The starting design was an 80-residue minibinder that lay with its second and third helices against a largely helical face of a DUF4188 domain-containing protein.

Target: MTKIIEERMSAQIEGDFVVFLIGMRINVWWKVHKWLPVALAMMRMQKELRTLPIEQTGCLATRAGSPSVTIQYWRSFDHLEAYARDTAKQHMPAWKAFNKAAKSARKDVGIWHETFLVSDGQYDTLYSAMPLDGLGKASTTVPASGHMNTARGRVTGEDQ

Starting binder: SSQIRRIVRRLLKLQRRFQRSGDAELTAIMSALYQALRELLFRIGEDDDDDDDDDALEAFAAALDDLADELDAEDEEEDR

Predicted structure:
């Protein structure tokens, strides 16, 4: 059962971190043999990241952005890259899934990813009546009050 | 028709299996598979090119078989 935190909360994470978005687009729905292996690879990666300890992978949290988009929060780019290159894992990371799709599926399935290197303090979050999720799951949360009432106050740490 | 019934049977079997897991990713994949079947059936009703339609049906069925085999192998490993 998912617990909902009724208060307005904001995430606090110490240091730099990385946000990695990876997704796919089914361009030709009826060519299942082209897109299903990609969808399975993404699913298996997601399941693996949910079960492996943070200390092993450096993956702080994951969440679904939509059925075809996954959002991952990483300790550092080095952790993300190490996971992507680890041949001992059963399911290819985003990098290998992208390369495989480019070779085998061509125009029938799209693959994309976006990587953001976030410097300490350079983010804003707000969660109201939400379960622990996203960056809040990757870190700690605090009530959004005082200078934390506005997005600018949360980013700058200063009263607005 | 007979290939369509086979695909439907396989989809129903996969759906029952995925429901036991409660996994959101598997649910999304199941939804995409049903949409793929719906799109294929719509295409068959509009398109005169039966060869491409037959190839698509066969490839669909084969992809479902591959998925089922992969899931069976995973279940055997977890049981050990």
């Amino acid at each position: 059962m998912t617990k909902i935190i009724e208060e307005r909360m904001s995430a606090q994470i110490e240091g730099d971190f990385v946000v990695f978005l990876i997704g796919m687009r089914i361009n030709v729905w009826w060519k299942v043999h082209k897109w299903l292996p990609v969808a399975l690879a993404m699913m298996r990666m997601q399941k693996e990241l949910r079960t492996l300890p943070i200390e092993q992978t450096g993956c702080l949290a994951t969440r679904a952005g939509s059925p075809s988009v996954t959002i991952q929060y990483w300790r550092s780019f080095d952790h993300l890259e190490a996971y992507a290159r680890d041949t001992a894992k059963q399911h290819m990371p985003a990098w290998k899934a992208f390369n495989k799709a480019a070779k085998s599926a061509r125009k029938d399935v799209g693959i994309w990813h976006e990587t953001f290197l976030v410097s300490d303090g350079q983010y804003d979050t707000l969660y109201s009546a939400m379960p622990l999720d996203g960056l809040g799951k990757a870190s700690t949360t605090v009530p959004a009050s005082g200078h934390m009432n506005t997005a600018r106050g949360r980013v700058t740490g200063e009263d607005q | 028709s007979s290939q369509i019934r086979r695909i439907v049977r396989r989809l129903l079997k996969l759906q029952r299996r995925f429901q036991r897991s409660g996994d959101a990713e598997l649910t999304a994949i199941m939804s995409a598979l049903y949409q793929a079947l719906r799109e294929l059936l719509f295409r068959i009703g509009e398109d005169d090119d039966d060869d491409d339609d037959d190839d698509a049906l066969e490839a669909f069925a084969a992809a479902l078989d591959d998925l089922a085999d992969e899931l069976d192998a995973e279940d055997e490993e977890e049981d050990r």

Helix 2 ran from the target's Met43 and Pro67, past Trp35 and Leu36, to a loop bearing Trp29 and Trp30. Helix 3 lay alongside, touching the target's Trp30, Val32, His33, Leu36 and Leu40. At the edge of this mostly nonpolar surface, the binder's Asp23, Glu25 and Glu70 formed salt bridges with the target's Lys47, Arg50 and Arg44, respectively.

All structures and binding effects here were model predictions, and experiments might show otherwise. Each mutant was compared with the parent, the best design up to that point, and every substitution was in the binder.

## Mutant 1: A32N and E70D

Ala32 rested against the target's Trp29 and Trp35, while Glu70 paired with its Arg44. Predicted binding was far weaker, and the mutant had no reliable placement on the target. Asparagine may have been a poor partner for the two aromatic rings, since burying an amide is costly without hydrogen bonds, although the shorter acid at position 70 could also have contributed.

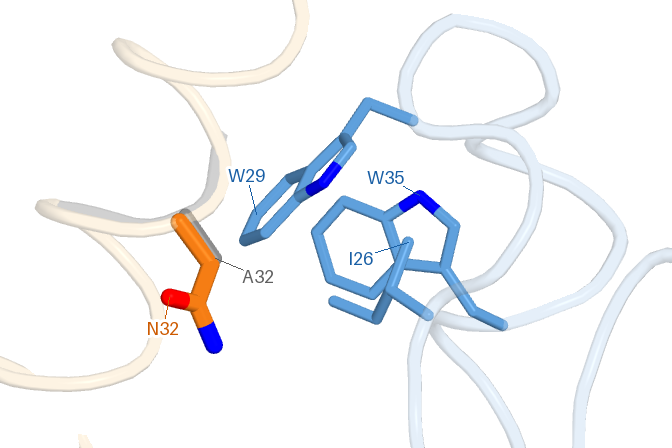
A32N near the target's Ile26, Trp29 and Trp35, with the old side chain gray, the new one orange and target residues blue, as in all close-ups. Each close-up shows one of several predicted models, with close polar atoms joined by dashes; some don't hold up in repeat predictions, and the text doesn't count them.

## Mutant 2: Q35R and A59G

Gln35 lay against the target's Trp29, and Ala59 against its His33. This mutant ranked higher and became the parent. Arg35 kept the tryptophan contact, whereas Gly59 hardly reached the histidine; the binder's Ile29 and Leu67 also lost contact with the target's Ala39 and Leu36, respectively. A cation–π attraction between arginine and the indole ring was a plausible source of the gain, but neither substitution was tested alone.

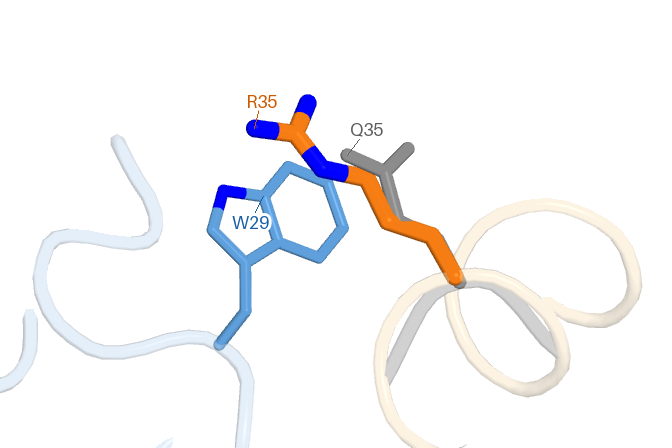
Q35R beside the target's Trp29.

## Mutant 3: R43Y and F60L

Arg43 contacted the target's Trp30, and Phe60 its Val32. The pair was predicted to be very harmful, and no convincing complex emerged. Tyrosine removed a flexible, charged neighbor of the tryptophan, and leucine offered the valine less surface than a phenyl ring. Either might have been responsible.

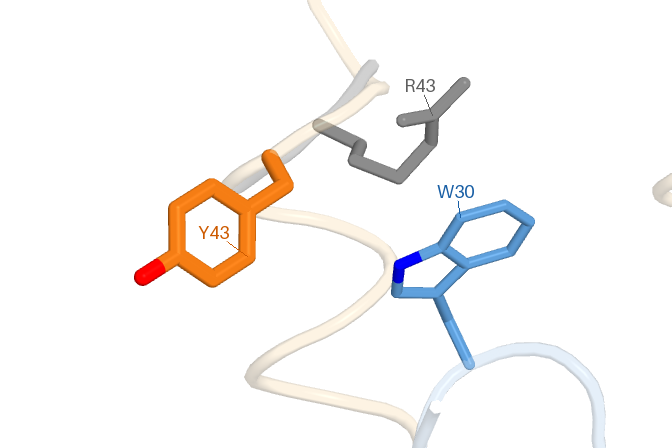
R43Y near the target's Trp30, with the mutant superimposed on the parent's pose.

## Mutant 4: E25Q and R43K

Glu25 touched the target's Met43 and formed a salt bridge with its Arg50; Arg43 leaned on its Trp30. Predicted affinity was essentially unchanged, so the parent stayed. Gln25 hydrogen-bonded to Arg50 and touched Met43 and Gln46, while Lys43 still met Trp30, though the binder's Ala56 no longer did. Position 25 apparently did not need a charge, and lysine seemed an adequate stand-in for arginine.

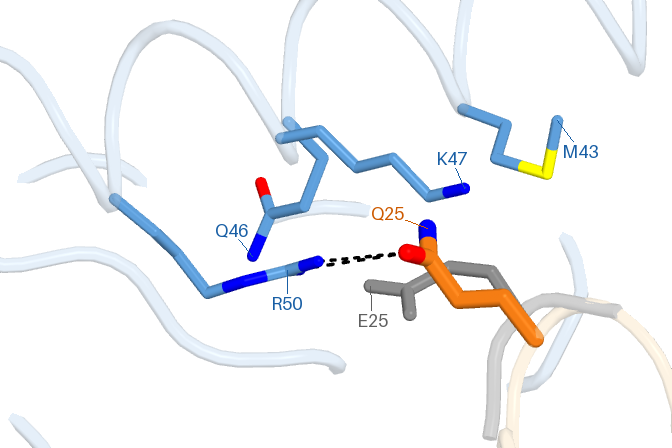
E25Q among the target's Met43, Gln46, Lys47 and Arg50.

## Mutant 5: A36L and E39D

Ala36 just grazed the target's Trp29, Trp30, Val32 and Trp35, and Glu39 lay along Trp29. The mutant ranked far lower, with no trustworthy binding position. An alanine close to so many side chains may have marked a tight space that leucine overfilled. Aspartate, which brings its charge nearer the backbone and favors helices less than glutamate, could have added to the loss.

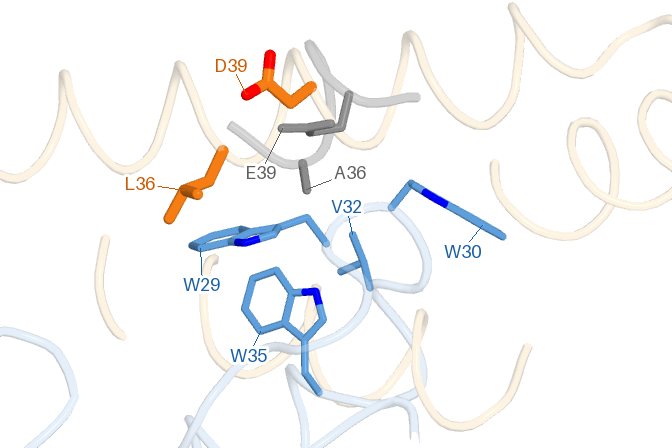
A36L and E39D near the target's Trp29, Trp30, Val32 and Trp35, with the mutant superimposed on the parent's pose.

## Mutant 6: L40P and E74Q

In the parent, Leu40 packed against the target's Trp30, and Glu74 made a salt bridge with its Lys47. The modelled interaction became much weaker, and the binder's placement was uncertain. Proline was the likelier cause, because it cannot donate the backbone hydrogen bond that a helix requires and may have distorted helix 2.

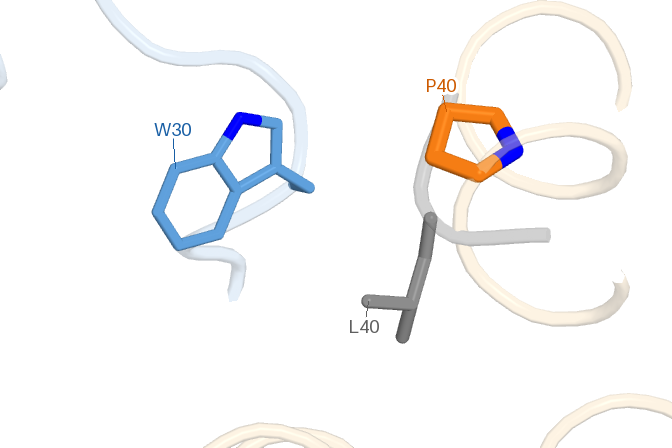
L40P near the target's Trp30, with the mutant superimposed on the parent's pose.

## Mutant 7: F60N and L67V

Phe60 covered the target's Val32, and Leu67 met the target's Leu40. Predicted affinity was lower. Yet Asn60 still touched Val32 and hydrogen-bonded to His33 and to the backbone of Trp30, Val32 and His33, while Val67 reached both Leu36 and Leu40 of the target. The new polar bonds may not have repaid the cost of shedding water and shrinking two hydrophobic side chains.

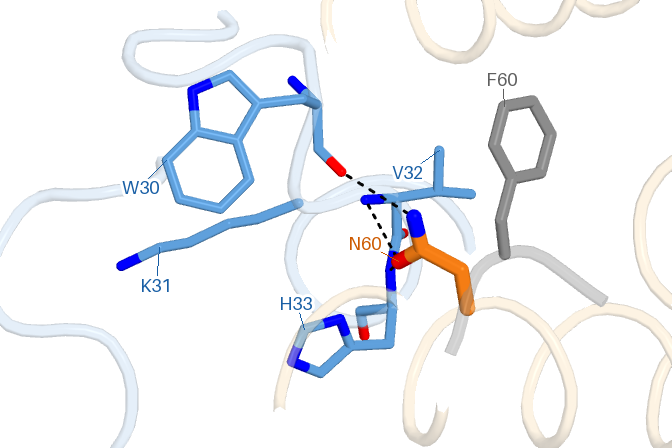
F60N among the target's Trp30, Lys31, Val32 and His33.

## Mutant 8: L40M and A56M

Leu40 and Ala56 both touched the target's Trp30, from different helices. Together the substitutions were predicted to be strongly harmful. Both methionines still contacted that tryptophan, so the contacts did not explain the drop. Crowding around the ring was one possibility.

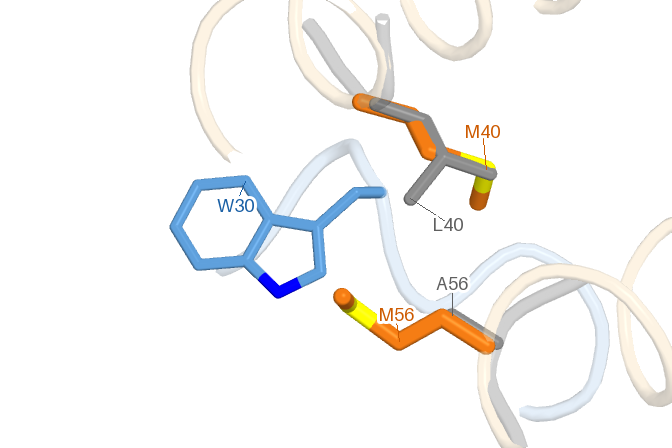
L40M and A56M beside the target's Trp30.

## Mutant 9: E70A and E74A

Glu70 and Glu74 formed salt bridges with the target's Arg44 and Lys47, respectively. Replacing both was predicted to be harmless, though not helpful, and the parent was retained. Neither alanine kept a lasting contact with the target. Salt bridges at an interface's edge compete with water and often contribute little, which suggested that A32N and L40P had been the main problems in mutants 1 and 6.

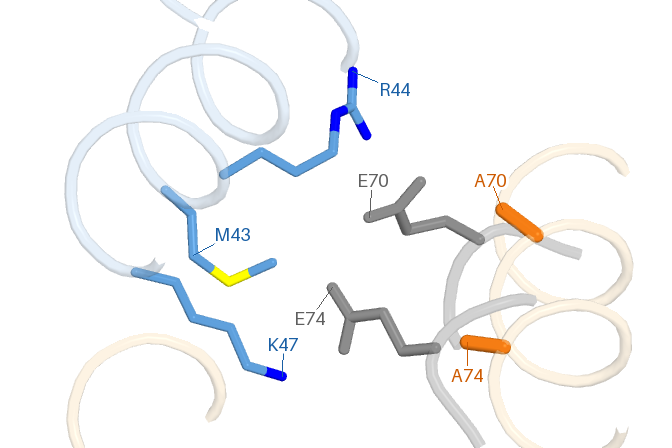
E70A and E74A near the target's Met43, Arg44 and Lys47.

## Mutant 10: I29P and R35Q

Ile29 packed against the target's Met43, and Arg35 against its Trp29. The mutant ranked much lower and could not be placed with confidence. Glutamine at position 35 had been compatible with a defined complex in the starting design, so suspicion fell mainly on proline, which probably disturbed helix 2.

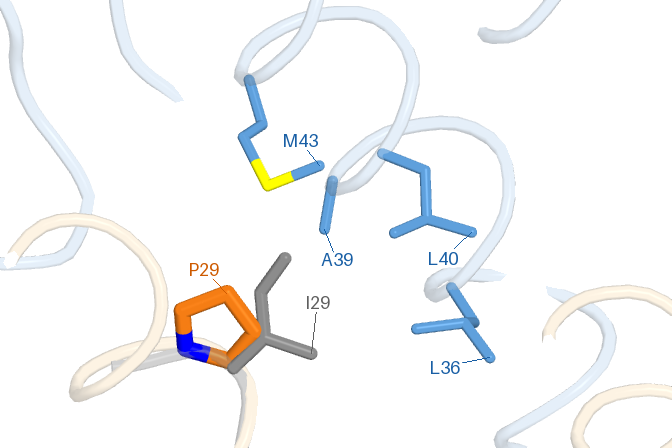
I29P near the target's Leu36, Ala39, Leu40 and Met43.

## Mutant 11: E39V and G59Q

Glu39 lay on the target's Trp29, while Gly59 scarcely met its His33. Predicted binding stayed about level, and neither substitution was kept. Val39 touched both Trp29 and Trp30, and Gln59 reached His33, although the binder's Ala56 lost touch with Trp30. Position 39 seemed to need nonpolar contact at most, rather than a negative charge.

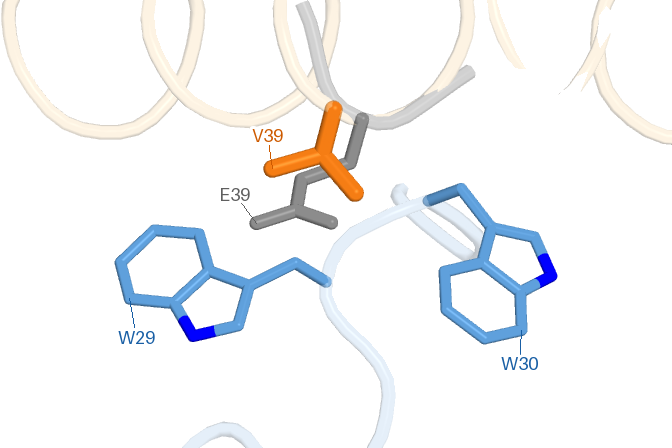
E39V beside the target's Trp29 and Trp30.

## Mutant 12: L33V and E74D

Leu33 sat against the target's Trp35 and Leu36, and Glu74 paired with its Lys47. The modelled interaction got weaker. Val33 only brushed leucine's former partners, and Asp74 made no persistent contact. Because mutant 9 had given up the same salt bridge without apparent cost, the shorter reach of valine was the more likely explanation.

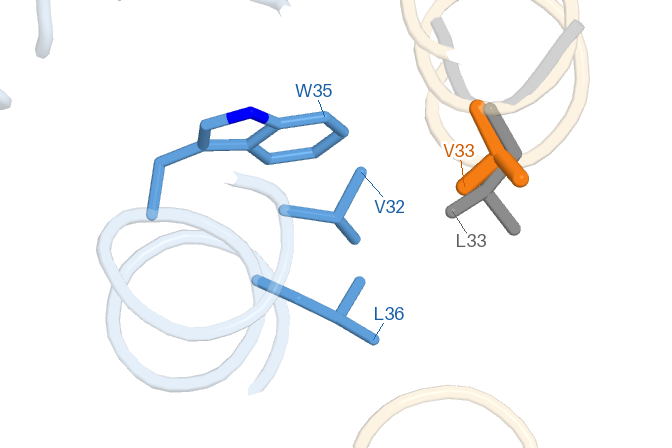
L33V near the target's Val32, Trp35 and Leu36.

## Mutant 13: A36G and G59L

Ala36 lightly touched the target's Trp29, Trp30, Val32 and Trp35, and Gly59 made little contact with its His33. The mutant ranked about level with the parent, which remained in place. Gly36 stayed near all of alanine's neighbors except Trp35, and Leu59 packed against His33. Set beside mutant 5, this suggested that position 36 tolerated shrinking better than enlargement, whereas position 59 accepted quite different side chains.

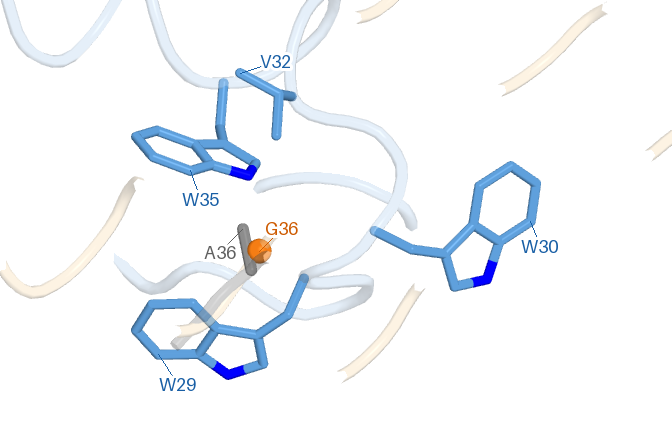
A36G among the target's Trp29, Trp30, Val32 and Trp35.

## Mutant 14: R43S and A56R

Arg43 and Ala56 both bordered the target's Trp30. Predicted binding was weaker. Ser43 made no stable contact, while Arg56 lay against the tryptophan; farther away, the binder's Ile29 and Leu33 lost contact with the target's Met43 and Leu36, respectively. An arginine supplied from helix 3 apparently could not replace the one on helix 2, or was itself too bulky.

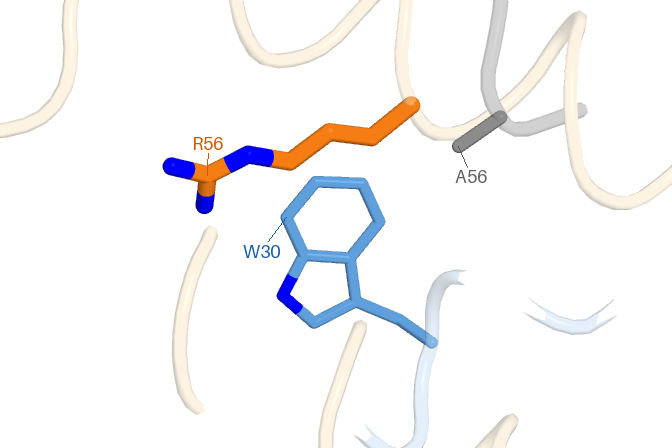
A56R beside the target's Trp30.

## Mutant 15: E25M and A32M

Glu25 touched the target's Met43 and paired with its Arg50, while Ala32 rested on its Trp29 and Trp35. Predicted affinity was higher, and this mutant became the parent. Met25 gave up the salt bridge but packed against the target's Met43, Gln46, Ser66 and Pro67. Met32 kept both tryptophans and added Ile26 and Pro67. The binder's Ala28 and Ile29 also gained contacts with Ser66 and Pro67, respectively, while its Ala56 drew away from Trp30. The flexible, nonpolar methionines probably filled space beside the target's proline-bearing loop, though their separate shares were unknown.

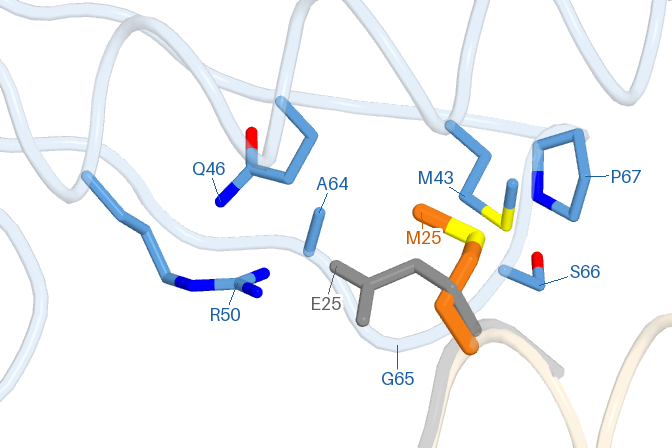
E25M among the target's Met43, Gln46, Arg50, Ala64, Gly65, Ser66 and Pro67.

## Mutant 16: D52S and A56D

Asp52 had no regular partner on the target, and Ala56 now only skimmed its Trp30. The modelled interaction was about as strong as before, so the parent was kept. Ser52 remained unengaged, while Asp56 formed a salt bridge with the target's Lys31. Once again, a peripheral charge pair seemed to count for little.

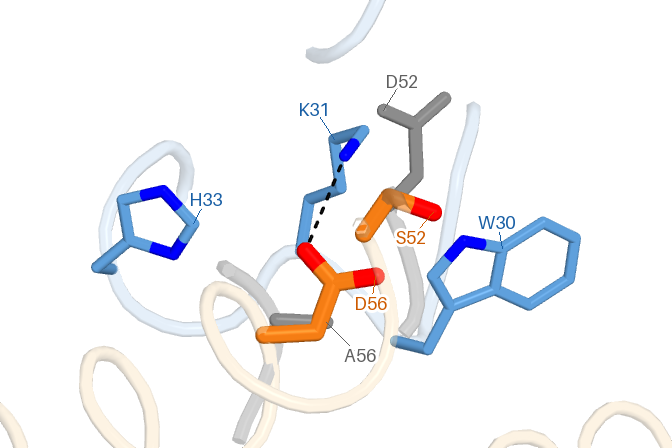
A56D and D52S near the target's Trp30, Lys31 and His33.

## Mutant 17: L40K and R43L

Leu40 and Arg43 both packed against the target's Trp30. This mutant ranked lower. Lys40 and Leu43 each preserved that contact, so the loss was not simply one of reach. The ring may have preferred a nonpolar neighbor at position 40 and a cation at position 43, an arrangement that these substitutions reversed.

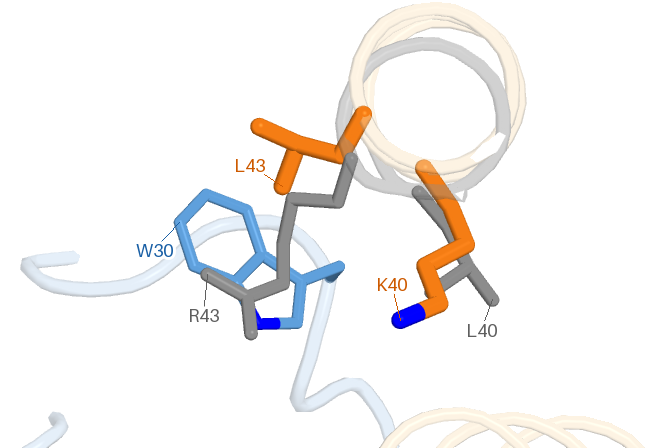
L40K and R43L beside the target's Trp30.

## The final design and the target's preferences

Mutant 15 was the best overall. It carried Q35R, A59G, E25M and A32M, ranked far higher than the starting design, and had a confidently predicted interface.

Final binder: SSQIRRIVRRLLKLQRRFQRSGDAMLTAIMSMLYRALRELLFRIGEDDDDDDDDDALEGFAAALDDLADELDAEDEEEDR

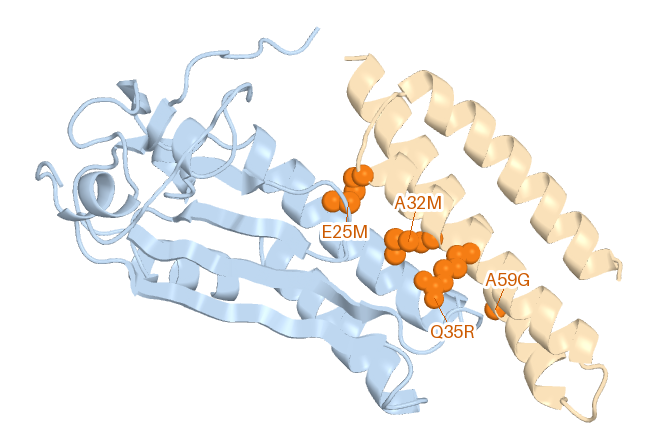
The whole final complex, with the target pale blue, the binder pale orange and the side chains that differ from the start as orange spheres.

Because substitutions came in pairs, preferences at single positions remained inferences. The predictions favored an unbroken helix 2 with a broad nonpolar face: methionines at positions 25 and 32 and Ile29 against the target's Met43, Pro67 and nearby residues, with Leu33 reaching its Trp35 and Leu36. Around the target's Trp29 and Trp30, they favored Arg35, alanine or glycine at position 36, Leu40, and arginine or lysine at position 43. On helix 3, they favored keeping Phe60 and Leu67 over the target's Val32 and Leu40.

Positions 39 and 59 appeared more tolerant, and salt bridges from positions 25, 56, 70 and 74 appeared dispensable. The predictions argued against proline in helix 2, asparagine at position 32, bulk at position 36, long side chains at position 56, and smaller replacements for Leu33 or Phe60.